# Tuning an antibody Fv against a DUF3310 domain-containing protein

Target sequence: MATVKSDGGSTSYYNIPEYATDLQDLIEYKRMEFGIGNIFKACYRFGGKDGTSKRYDLNKIIFFAKRELARMDRDEDAVISP

Starting Fv, with each chain numbered sequentially: VH: EVKLEESGGGLVQPGGSLKLSCAASGFTFSDYDMSWVRQTPDKRLELVAATEDDGSNTYYPDSVKGRFTISRDRAKNTLYLQMSSLKSEDTAMYYCTRHNWDVPGTLDYWGQGTLVTVSA VL: DIVMTQSQKFMSTSVGDRVTVTCKASQNIRDFLAWYQQKPGQSPKGLIYSATTRESGVPDRFIGSGSGTDFTLTISNVQSGDLAEYFCQQSLEDTWTFGAGTKLELK

This is the structural model for those sequences.
Amino acid sequence: MATVKSDGGSTSYYNIPEYATDLQDLIEYKRMEFGIGNIFKACYRFGGKDGTSKRYDLNKIIFFAKRELARMDRDEDAVISP
Amino acid sequence: EVKLEESGGGLVQPGGSLKLSCAASGFTFSDYDMSWVRQTPDKRLELVAATEDDGSNTYYPDSVKGRFTISRDRAKNTLYLQMSSLKSEDTAMYYCTRHNWDVPGTLDYWGQGTLVTVSA
Amino acid sequence: DIVMTQSQKFMSTSVGDRVTVTCKASQNIRDFLAWYQQKPGQSPKGLIYSATTRESGVPDRFIGSGSGTDFTLTISNVQSGDLAEYFCQQSLEDTWTFGAGTKLELK
């Protein structure tokens, strides 16, 4: 399969580096924090792994997304303070 | 019914290593995130390590990062903590803990603990 | 790190009383708060999660309340089995932090 190269288009941030051989490589490449990494893995394995329910993965995604929003709200409050 | 049994604690000199084990039973081990939490002699509780249900993602606070490794063997229903470069401040009771199924980061069951003592 | 402060290290009570344990977070943690109970000589066990929701099997006389930075655990009709140490914990950050504990004792 030919290597996909981006010629500087608006979608270059969707690049998969040529060295990436597993999902953890992508998490590290994008520098995902633990919570966002958990969301990404839950999306990736969704419906494709025995023993893990789709509902469990959705609950995990919802939990970490809500937590991330709470962390962002706190950070925005701190930045706004003079 | 839910049972977490830790083992592998003991007395070790500074700079030494230990591997803790936690045998899990009474629940579907592979469906749960797990953590190690320690209680120091002054009764304070501290997170040591956390791992996802399939072991694919882990978290360590700075105090142990690079020295401790959490892992799990899904076939043996066992959680591990490999500890190296041990310091006197690592002296504590180490608990294997299970996350609440709905709310990761809250710990519904704790084992009985295994004591680690680091002294010269 | 988020500091969890339990300002009362010891609280004296009598069987049948109502007692309130307090916990304060150094930052807004919304409802990402849990409470744990540790009886003498035992390991901790989960009591409350999401600030107000009881774990399975926890009597309804244990009431968690609060959000943001100020949280309470109220125990109504205290029983001898409730004489224990109580810890709060935040789970908003990946490094969870615990309060130093509040030990409930008989008068």
């Amino acid at each position: 399969m030919a290597t996909v190269k981006s010629d500087g288009g608006s979608t270059s941030y969707y690049n998969i580096p040529e060295y990436a051989t597993d999902l953890q490589d992508l998490i590290e490449y994008k520098r995902m924090e633990f919570g966002i990494g958990n969301i990404f893995k839950a999306c990736y394995r969704f419906g494709g792994k025995d023993g893990t329910s789709k509902r469990y993965d959705l609950n995990k995604i919802i939990f970490f997304a809500k937590r991330e929003l709470a962390r962002m709200d706190r950070d925005e409050d701190a930045v706004i303070s003079p | 019914e839910v049972k977490l049994e830790e083992s592998g604690g003991g007395l070790v000199q500074p700079g030494g290593s230990l591997k803790l084990s936690c045998a899990a039973s009474g629940f579907t081990f592979s469906d749960y995130d797990m953590s190690w939490v320690r209680q120091t002699p002054d009764k304070r509780l501290e997170l040591v390590a956390a791992t996802e249900d399939d072991g694919s993602n882990t978290y360590y606070p700075d105090s142990v990062k690079g020295r401790f490794t959490i892992s799990r063997d899904r076939a043996k229903n066992t959680l591990y903590l490999q500890m190296s470069s041990l310091k006197s401040e690592d002296t504590a009771m180490y608990y294997c803990t299970r996350h609440n199924w709905d709310v990761p980061g809250t710990l519904d069951y704790w084992g009985q603990g295994t004591l680690v003592t680091v002294s010269a | 790190d988020i500091v969890m402060t339990q300002s009362q290290k010891f609280m004296s009570t009598s069987v049948g009383d109502r007692v309130t344990v307090t916990c304060k977070a150094s930052q807004n943690i919304r409802d990402f708060l849990a409470w744990y109970q540790q009886k003498p000589g035992q390991s901790p066990k989960g009591l409350i999660y999401s600030a107000t929701t009881r774990e399975s099997g926890v009597p309804d006389r244990f009431i968690g309340s609060g959000s943001g930075t100020d949280f309470t655990l109220t125990i109504s009709n205290v029983q001898s089995g409730d004489l224990a140490e109580y810890f709060c914990q935040q789970s908003l950050e990946d490094t969870w932090t615990f309060g130093a504990g509040t030990k409930l004792e008989l008068k």

All structures here are computed, and each reported effect reflects how a prediction model rates the interface, not a measurement.

## The heavy-chain loops and the light-chain edge

The first variant combines heavy-chain D53F and W101Y and is predicted to impair binding. In the starting design, Asp53 in CDR-H2 forms a salt bridge with target Arg45, and both it and Trp101 in CDR-H3 rest against target Tyr56. The variant cannot be placed reliably, so its contacts are unknown, though losing the charge pair is a plausible cost.

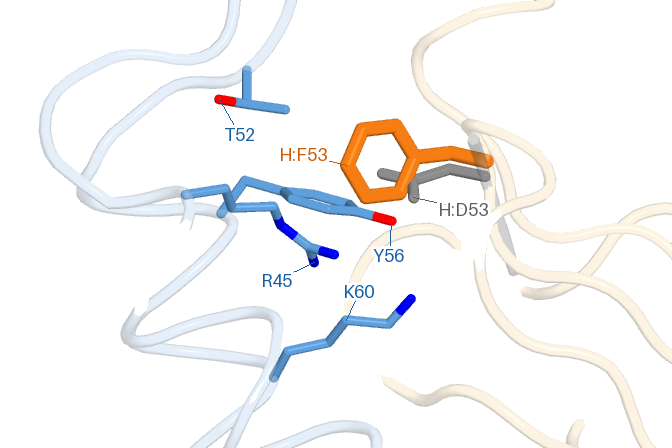
Heavy-chain D53F near target Arg45, Tyr56 and Lys60, with the old side chain gray, the new one orange and target residues blue. Each close-up shows one of several predicted models, with close polar atoms joined by dashes; the discussion ignores those that don't recur across predictions.

With heavy-chain N57L and light-chain R30Y, the modelled interface improves. Asn57 hydrogen-bonds to target Asn38 and the Phe34 backbone. Leucine gives up those bonds but nestles among target Ile27, Phe34, Gly37, Asn38 and Lys41, a partly nonpolar patch that seems to suit it. Tyr30 in CDR-L1 keeps arginine's contact with target Ala70 and adds a hydrogen bond to the Arg74 backbone. Either mutation could be responsible, and both enter the current lead.

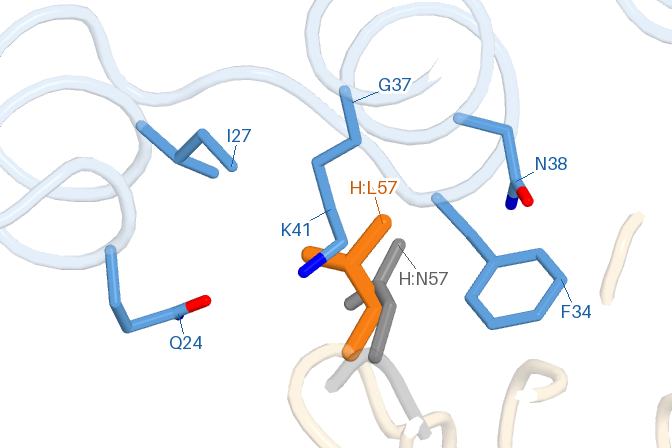
Heavy-chain N57L among target Ile27, Phe34, Gly37, Asn38 and Lys41.

Heavy-chain D53E with D102E underperforms in silico. Glu53 retains the salt bridges that Asp53 now makes to target Arg45, Lys49 and Lys60, but drops a hydrogen bond to Tyr56. Its heavy-chain neighbors Glu52 and Asp54 lose their bridges to target Lys60 and Arg45, respectively. Position 102 only grazes the target in either form, so the longer acid at 53 may be unsettling a closely fitted network.

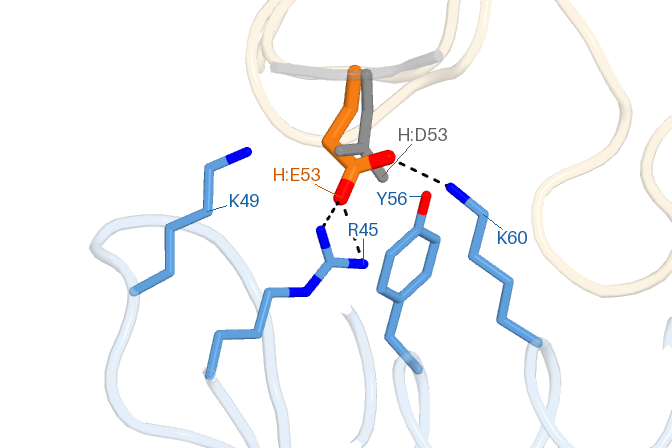
Heavy-chain D53E beside target Arg45, Lys49, Tyr56 and Lys60.

Heavy-chain D31Y plus light-chain S91P is predicted to bind far worse. Asp31 in CDR-H1 hydrogen-bonds to target Thr52 and, through its backbone, Tyr56. Tyrosine instead engages target Asp50 and Gly51, and heavy-chain Asp54 loses target Arg45. Pro91 preserves serine's backbone bond to target Arg67, although its ring might strain CDR-L3.

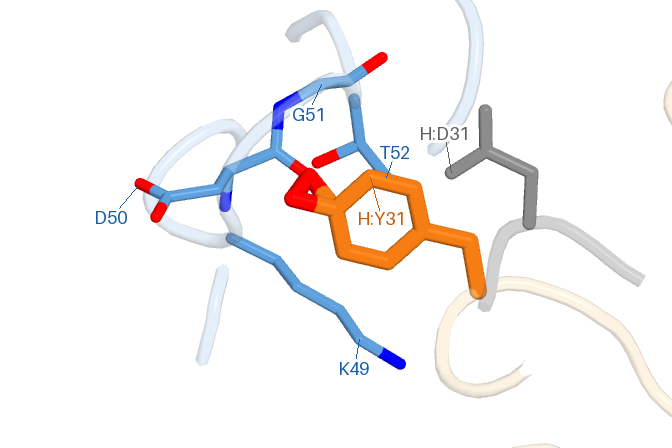
Heavy-chain D31Y next to target Lys49, Asp50, Gly51 and Thr52.

Pairing heavy-chain L57A with light-chain L92I is predicted to be severely damaging, and no dependable pose emerges. Alanine is probably too small to cover the patch around target Ile27 and Phe34 as Leu57 does. Isoleucine also reshapes a CDR-L3 side chain that lies against target Arg71 and Arg74, so this variant alone cannot assign the loss.

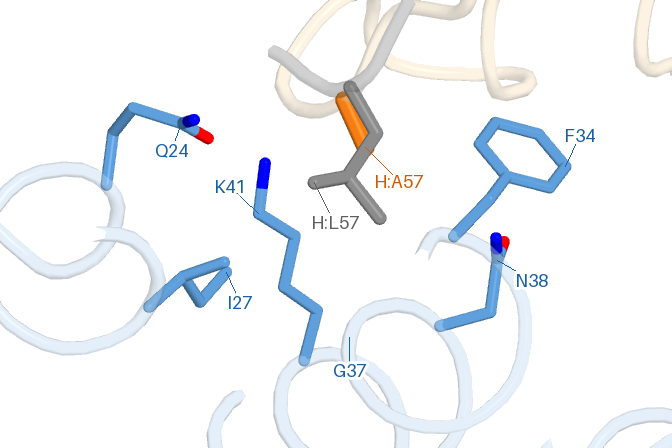
Heavy-chain L57A facing target Ile27, Phe34, Asn38 and Lys41.

## CDR-H2 and the target's basic residues

The modelled interface deteriorates sharply with heavy-chain D53L and T58L. Leu53 still touches target Arg45 and Tyr56, but cannot replace aspartate's salt bridges or hydrogen bond, and the bridge from heavy-chain Asp54 to Arg45 also disappears. Position 58 merely brushes target Phe34 before and after, which points to the missing charge as the likelier cause.

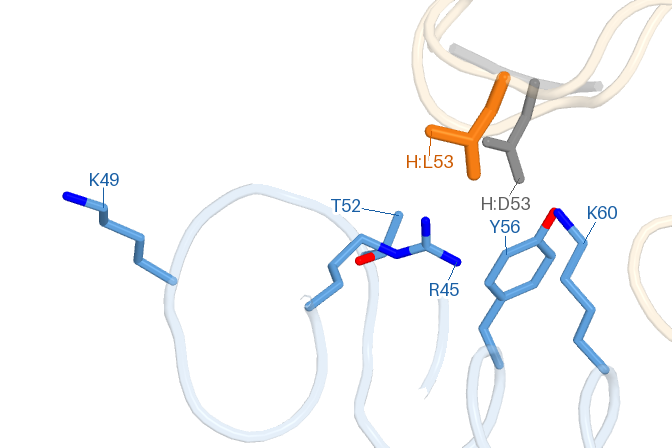
Heavy-chain D53L near target Arg45, Lys49, Tyr56 and Lys60.

Heavy-chain D53R and light-chain D94R together are predicted to impair binding greatly. Asp53 pairs with target Arg45, Lys49 and Lys60, while Asp94 pairs with target Arg67, despite lying near the like-charged Glu33. The variant's placement is too uncertain to interpret, but reversing both charges would be expected to turn those attractions into repulsion.

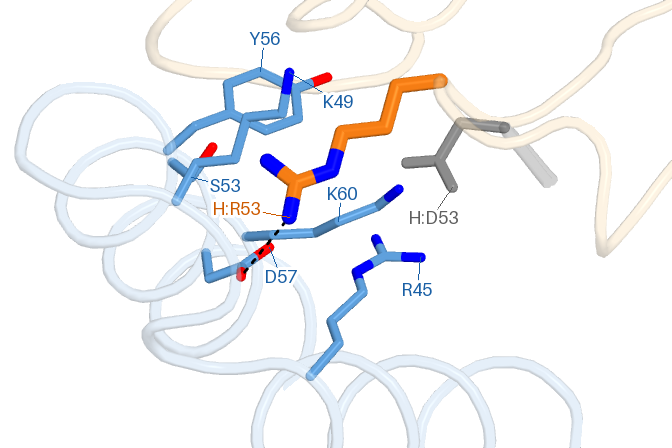
Heavy-chain D53R with target Arg45, Lys49, Asp57 and Lys60.

Heavy-chain E52M with light-chain Y30F is predicted to be tolerated, with essentially no change. Methionine trades Glu52's salt bridges to target Lys41 and Lys60 for packing against Asn38 and Lys41. Phe30 loses tyrosine's hydrogen bond but lies against target Ala70 and Arg74. New contacts, including a bridge from heavy-chain Asp31 to target Lys49, may compensate. The current lead stays as it is.

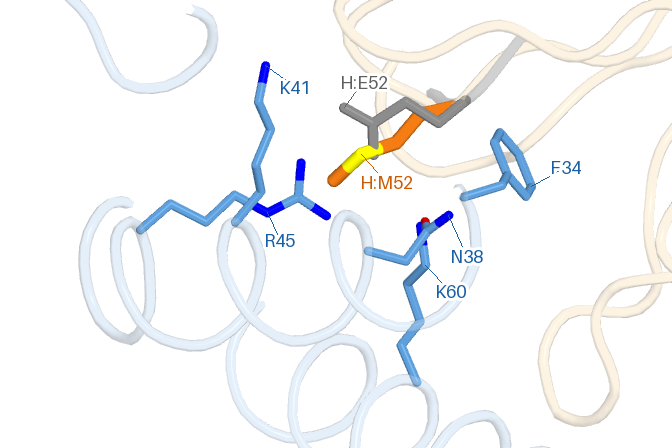
Heavy-chain E52M beside target Asn38, Lys41 and Lys60.

A variant carrying heavy-chain D33E and L57N underperforms by a wide margin in silico and yields no trustworthy pose. It lengthens the CDR-H1 acid that pairs with target Lys60 and removes leucine's nonpolar cover from target Ile27 and Phe34. The starting design accommodates Asn57, so that reversion may not be the whole explanation.

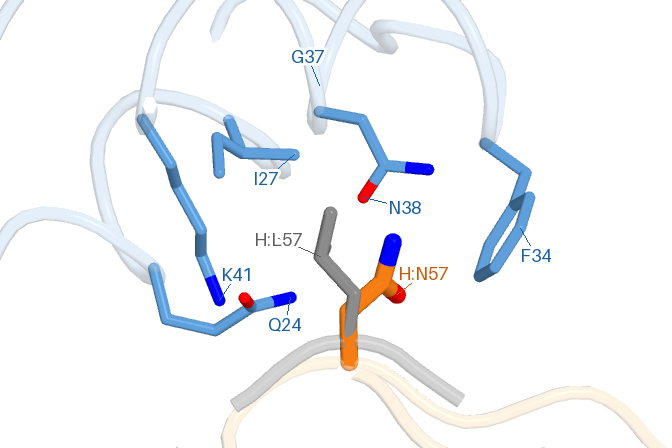
Heavy-chain L57N among target Ile27, Phe34, Asn38 and Lys41.

## The Lys41 and Ala70 sides of the interface

Heavy-chain D54F with light-chain L92Y is predicted to bind much worse. Phenylalanine cannot reproduce Asp54's salt bridges to target Lys41 and Arg45, and tyrosine may be too bulky where Leu92 meets target Arg71 and Arg74. The model does not settle on an arrangement, leaving both explanations tentative.

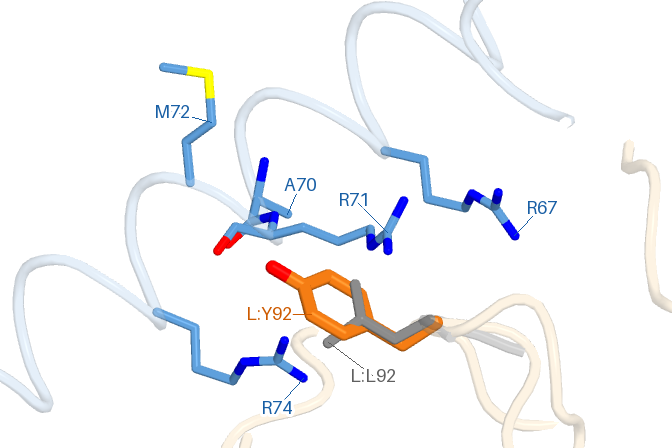
Light-chain L92Y, superimposed on the earlier design's pose, near target Arg67, Ala70, Arg71 and Arg74.

For light-chain N28V and L92V, the modelled interface deteriorates substantially. Position 28 hardly reaches target Arg74 with either side chain. Val92 only skims target Arg67, Arg71 and Arg74, whereas leucine packs against the latter two. The shorter reach probably matters, and a new hydrogen bond from light-chain Tyr30 to the target Ala70 backbone does not make up the difference.

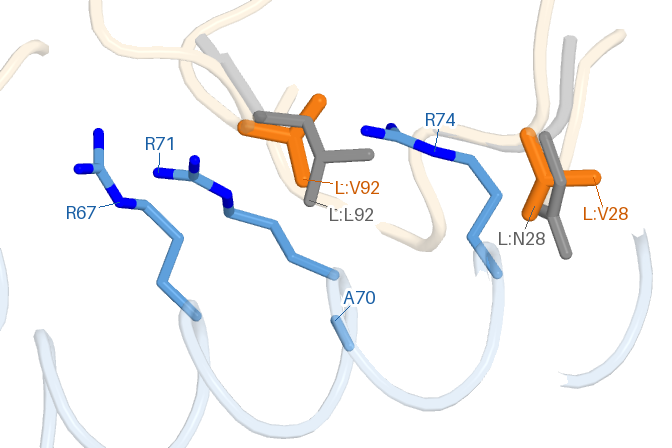
Light-chain L92V and N28V opposite target Arg67, Ala70, Arg71 and Arg74.

Heavy-chain E52D with light-chain Y30K is predicted to improve binding. Asp52 keeps the salt bridge to target Lys41 but not the one to Lys60, and Lys30 keeps the Ala70 contact without tyrosine's hydrogen bond. The gains appear elsewhere: heavy-chain Trp101 meets target Asn59, and light-chain Phe32 and Leu92 both reach Ala70. The new side chains may let the surrounding loops seat more closely. Both mutations join the current lead.

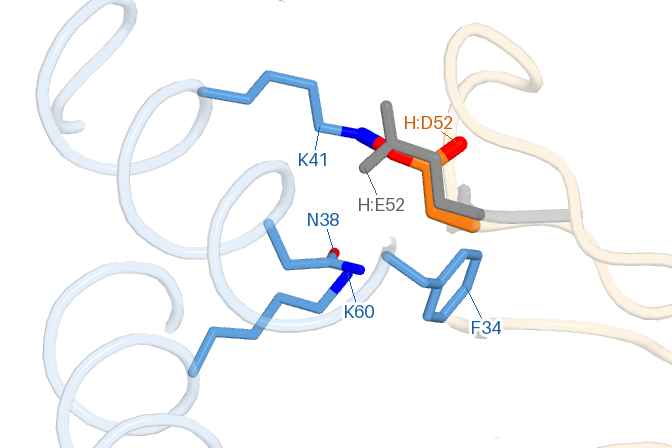
Heavy-chain E52D near target Asn38, Lys41 and Lys60.

Heavy-chain D53Y and T58V together are predicted to be damaging. Tyr53 lies against target Arg45 and hydrogen-bonds to it, but forfeits aspartate's salt bridges and its contacts with Tyr56. Heavy-chain Asp54 also loses target Arg45. With position 58 still marginal beside target Phe34, a neutral polar group appears to be a poor substitute for the carboxylate at 53.

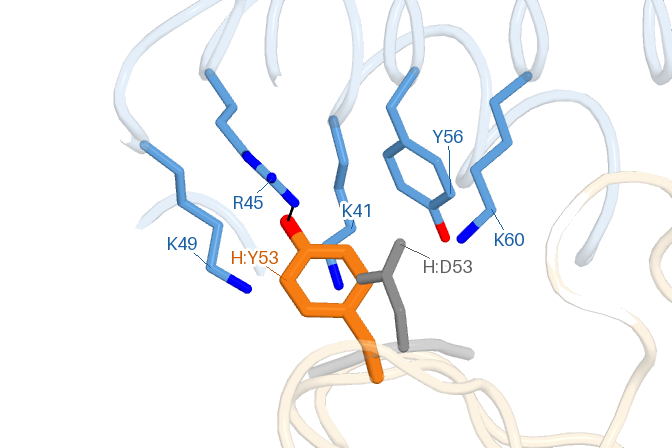
Heavy-chain D53Y beside target Arg45, Lys49, Tyr56 and Lys60.

Light-chain K30S with L92I leaves predicted binding about level, and the current lead is retained. Serine has only a faint contact with target Ala70, where lysine packs, and Ile92 holds target Ala70 and Arg71 while letting go of Arg74. Isoleucine is evidently acceptable here, which suggests that heavy-chain L57A drove the earlier loss when paired with L92I, although the background differs.

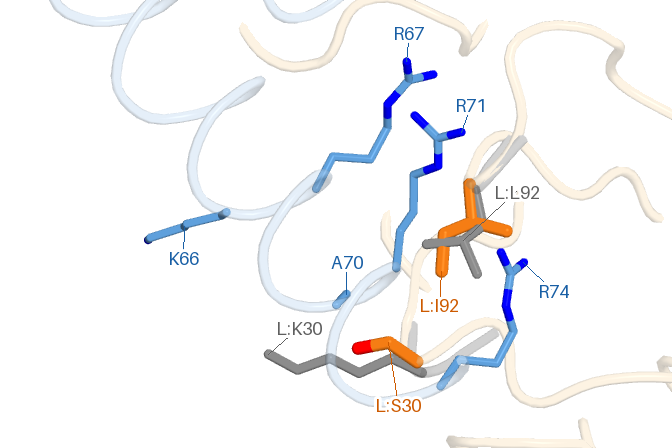
Light-chain L92I and K30S facing target Ala70, Arg71 and Arg74.

## Around target Tyr56, Phe63 and Arg74

The heavy-chain variant with V103A and P104G outperforms the current lead in silico. In CDR-H3, Val103 packs against target Phe63, and Pro104 against Phe63 and Phe64. Ala103 has no lasting contact and Gly104 just grazes Phe63, so direct packing does not explain the gain.

A smaller, more flexible loop may allow the antibody to settle differently. Heavy-chain Asp31 gains a hydrogen bond to target Ser53, while heavy-chain Tyr32 and the Asp33 backbone take over contact with target Tyr56 from Asp31 and Asp53. Both mutations are carried forward.

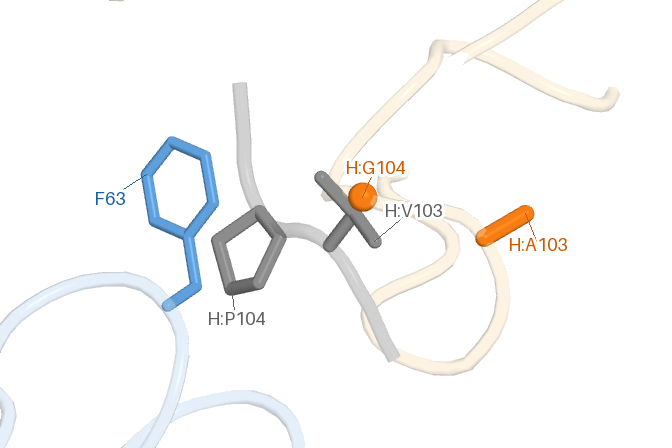
Heavy-chain P104G and V103A near target Phe63, with the previous binder overlaid on the variant's pose.

Heavy-chain Y32E plus D33E is predicted to bind worse. Glu32 scarcely contacts target Tyr56, against which the tyrosine ring packs. Glu33 keeps the salt bridge to target Lys60 but loses the backbone bond to Tyr56, and heavy-chain Asp31 shifts from target Ser53 toward Lys49 and Gly51. Extra negative charge seems not to repay a looser hold on Tyr56.

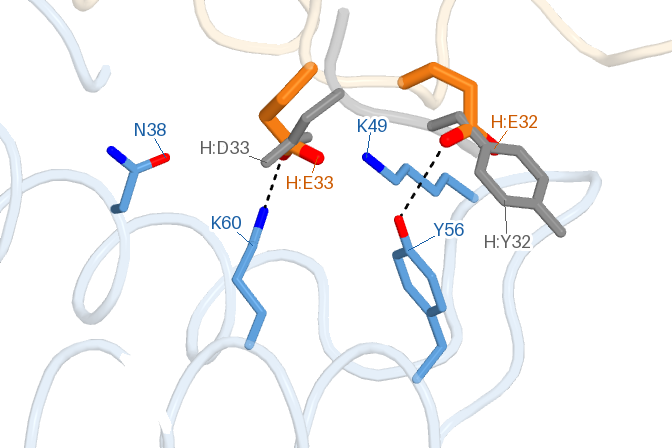
Heavy-chain D33E and Y32E beside target Lys49, Tyr56 and Lys60.

With heavy-chain S56L and light-chain L92R, the modelled interface deteriorates. Leu56 cannot make serine's hydrogen bond to target Lys41 and only brushes Gln24 and Lys41. Arg92 gains a bond to the target Ala70 backbone, but stops packing on Arg71 and puts positive charge beside Arg74. Light-chain Glu93 also loses its bridge to Arg71. Either mutation could account for the decline.

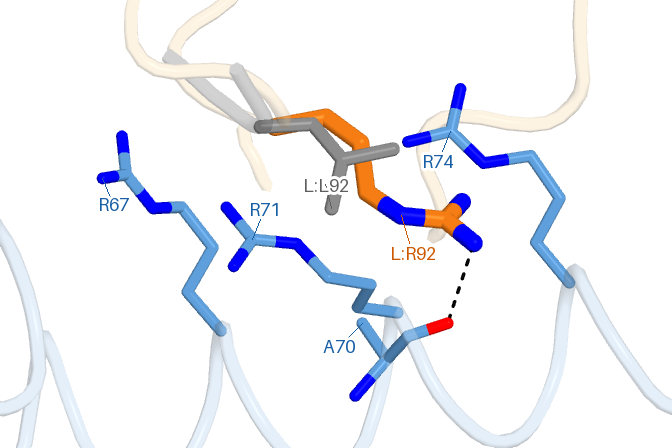
Light-chain L92R near target Arg67, Ala70, Arg71 and Arg74.

## What the predictions favor for this target

The best design overall carries heavy-chain E52D, N57L, V103A and P104G with light-chain R30K. It is predicted to bind far better than the starting Fv, with moderate confidence in the modelled interface.

Final sequence: VH: EVKLEESGGGLVQPGGSLKLSCAASGFTFSDYDMSWVRQTPDKRLELVAATDDDGSLTYYPDSVKGRFTISRDRAKNTLYLQMSSLKSEDTAMYYCTRHNWDAGGTLDYWGQGTLVTVSA VL: DIVMTQSQKFMSTSVGDRVTVTCKASQNIKDFLAWYQQKPGQSPKGLIYSATTRESGVPDRFIGSGSGTDFTLTISNVQSGDLAEYFCQQSLEDTWTFGAGTKLELK

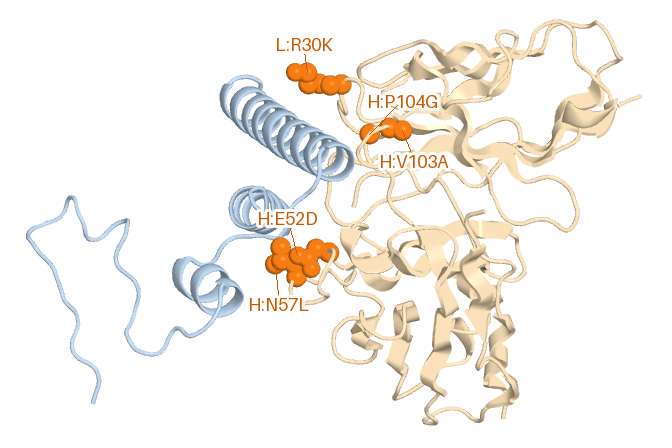
The whole final complex, with the target pale blue, the binder pale orange and side chains that differ from the start as orange spheres.

Because mutations come in pairs, individual preferences are inferences. The predictions favor acids facing this largely helical, basic surface. Heavy-chain Asp33 pairs with target Lys60, Asp52 and Asp54 with Lys41, and Asp53 with Arg45. Light-chain Glu93 pairs with target Arg71 and Arg74, and Asp94 with Arg67. Heavy-chain Asp53 has the strongest support, since every variant replacing it underperforms, even with glutamate.

Between these charges, the models favor well-fitted nonpolar side chains: leucine at heavy-chain 57 against target Ile27 and Phe34, and leucine or isoleucine at light-chain 92 against target Ala70 and Arg71. Heavy-chain Tyr32 and Trp101 cover target Tyr56, with Trp101 also reaching Phe63 and Phe64, while light-chain Phe32 lies against Phe63. Small residues are favored at heavy-chain 103 and 104, and light-chain 30 appears permissive.

The predictions argue against neutralizing or reversing the acids at heavy-chain 53 and 54, lengthening heavy-chain Asp33, shrinking either key leucine, or placing arginine opposite the target's basic residues. They also caution against adding contacts for their own sake, since trimming CDR-H3 removes direct packing yet improves the modelled interface.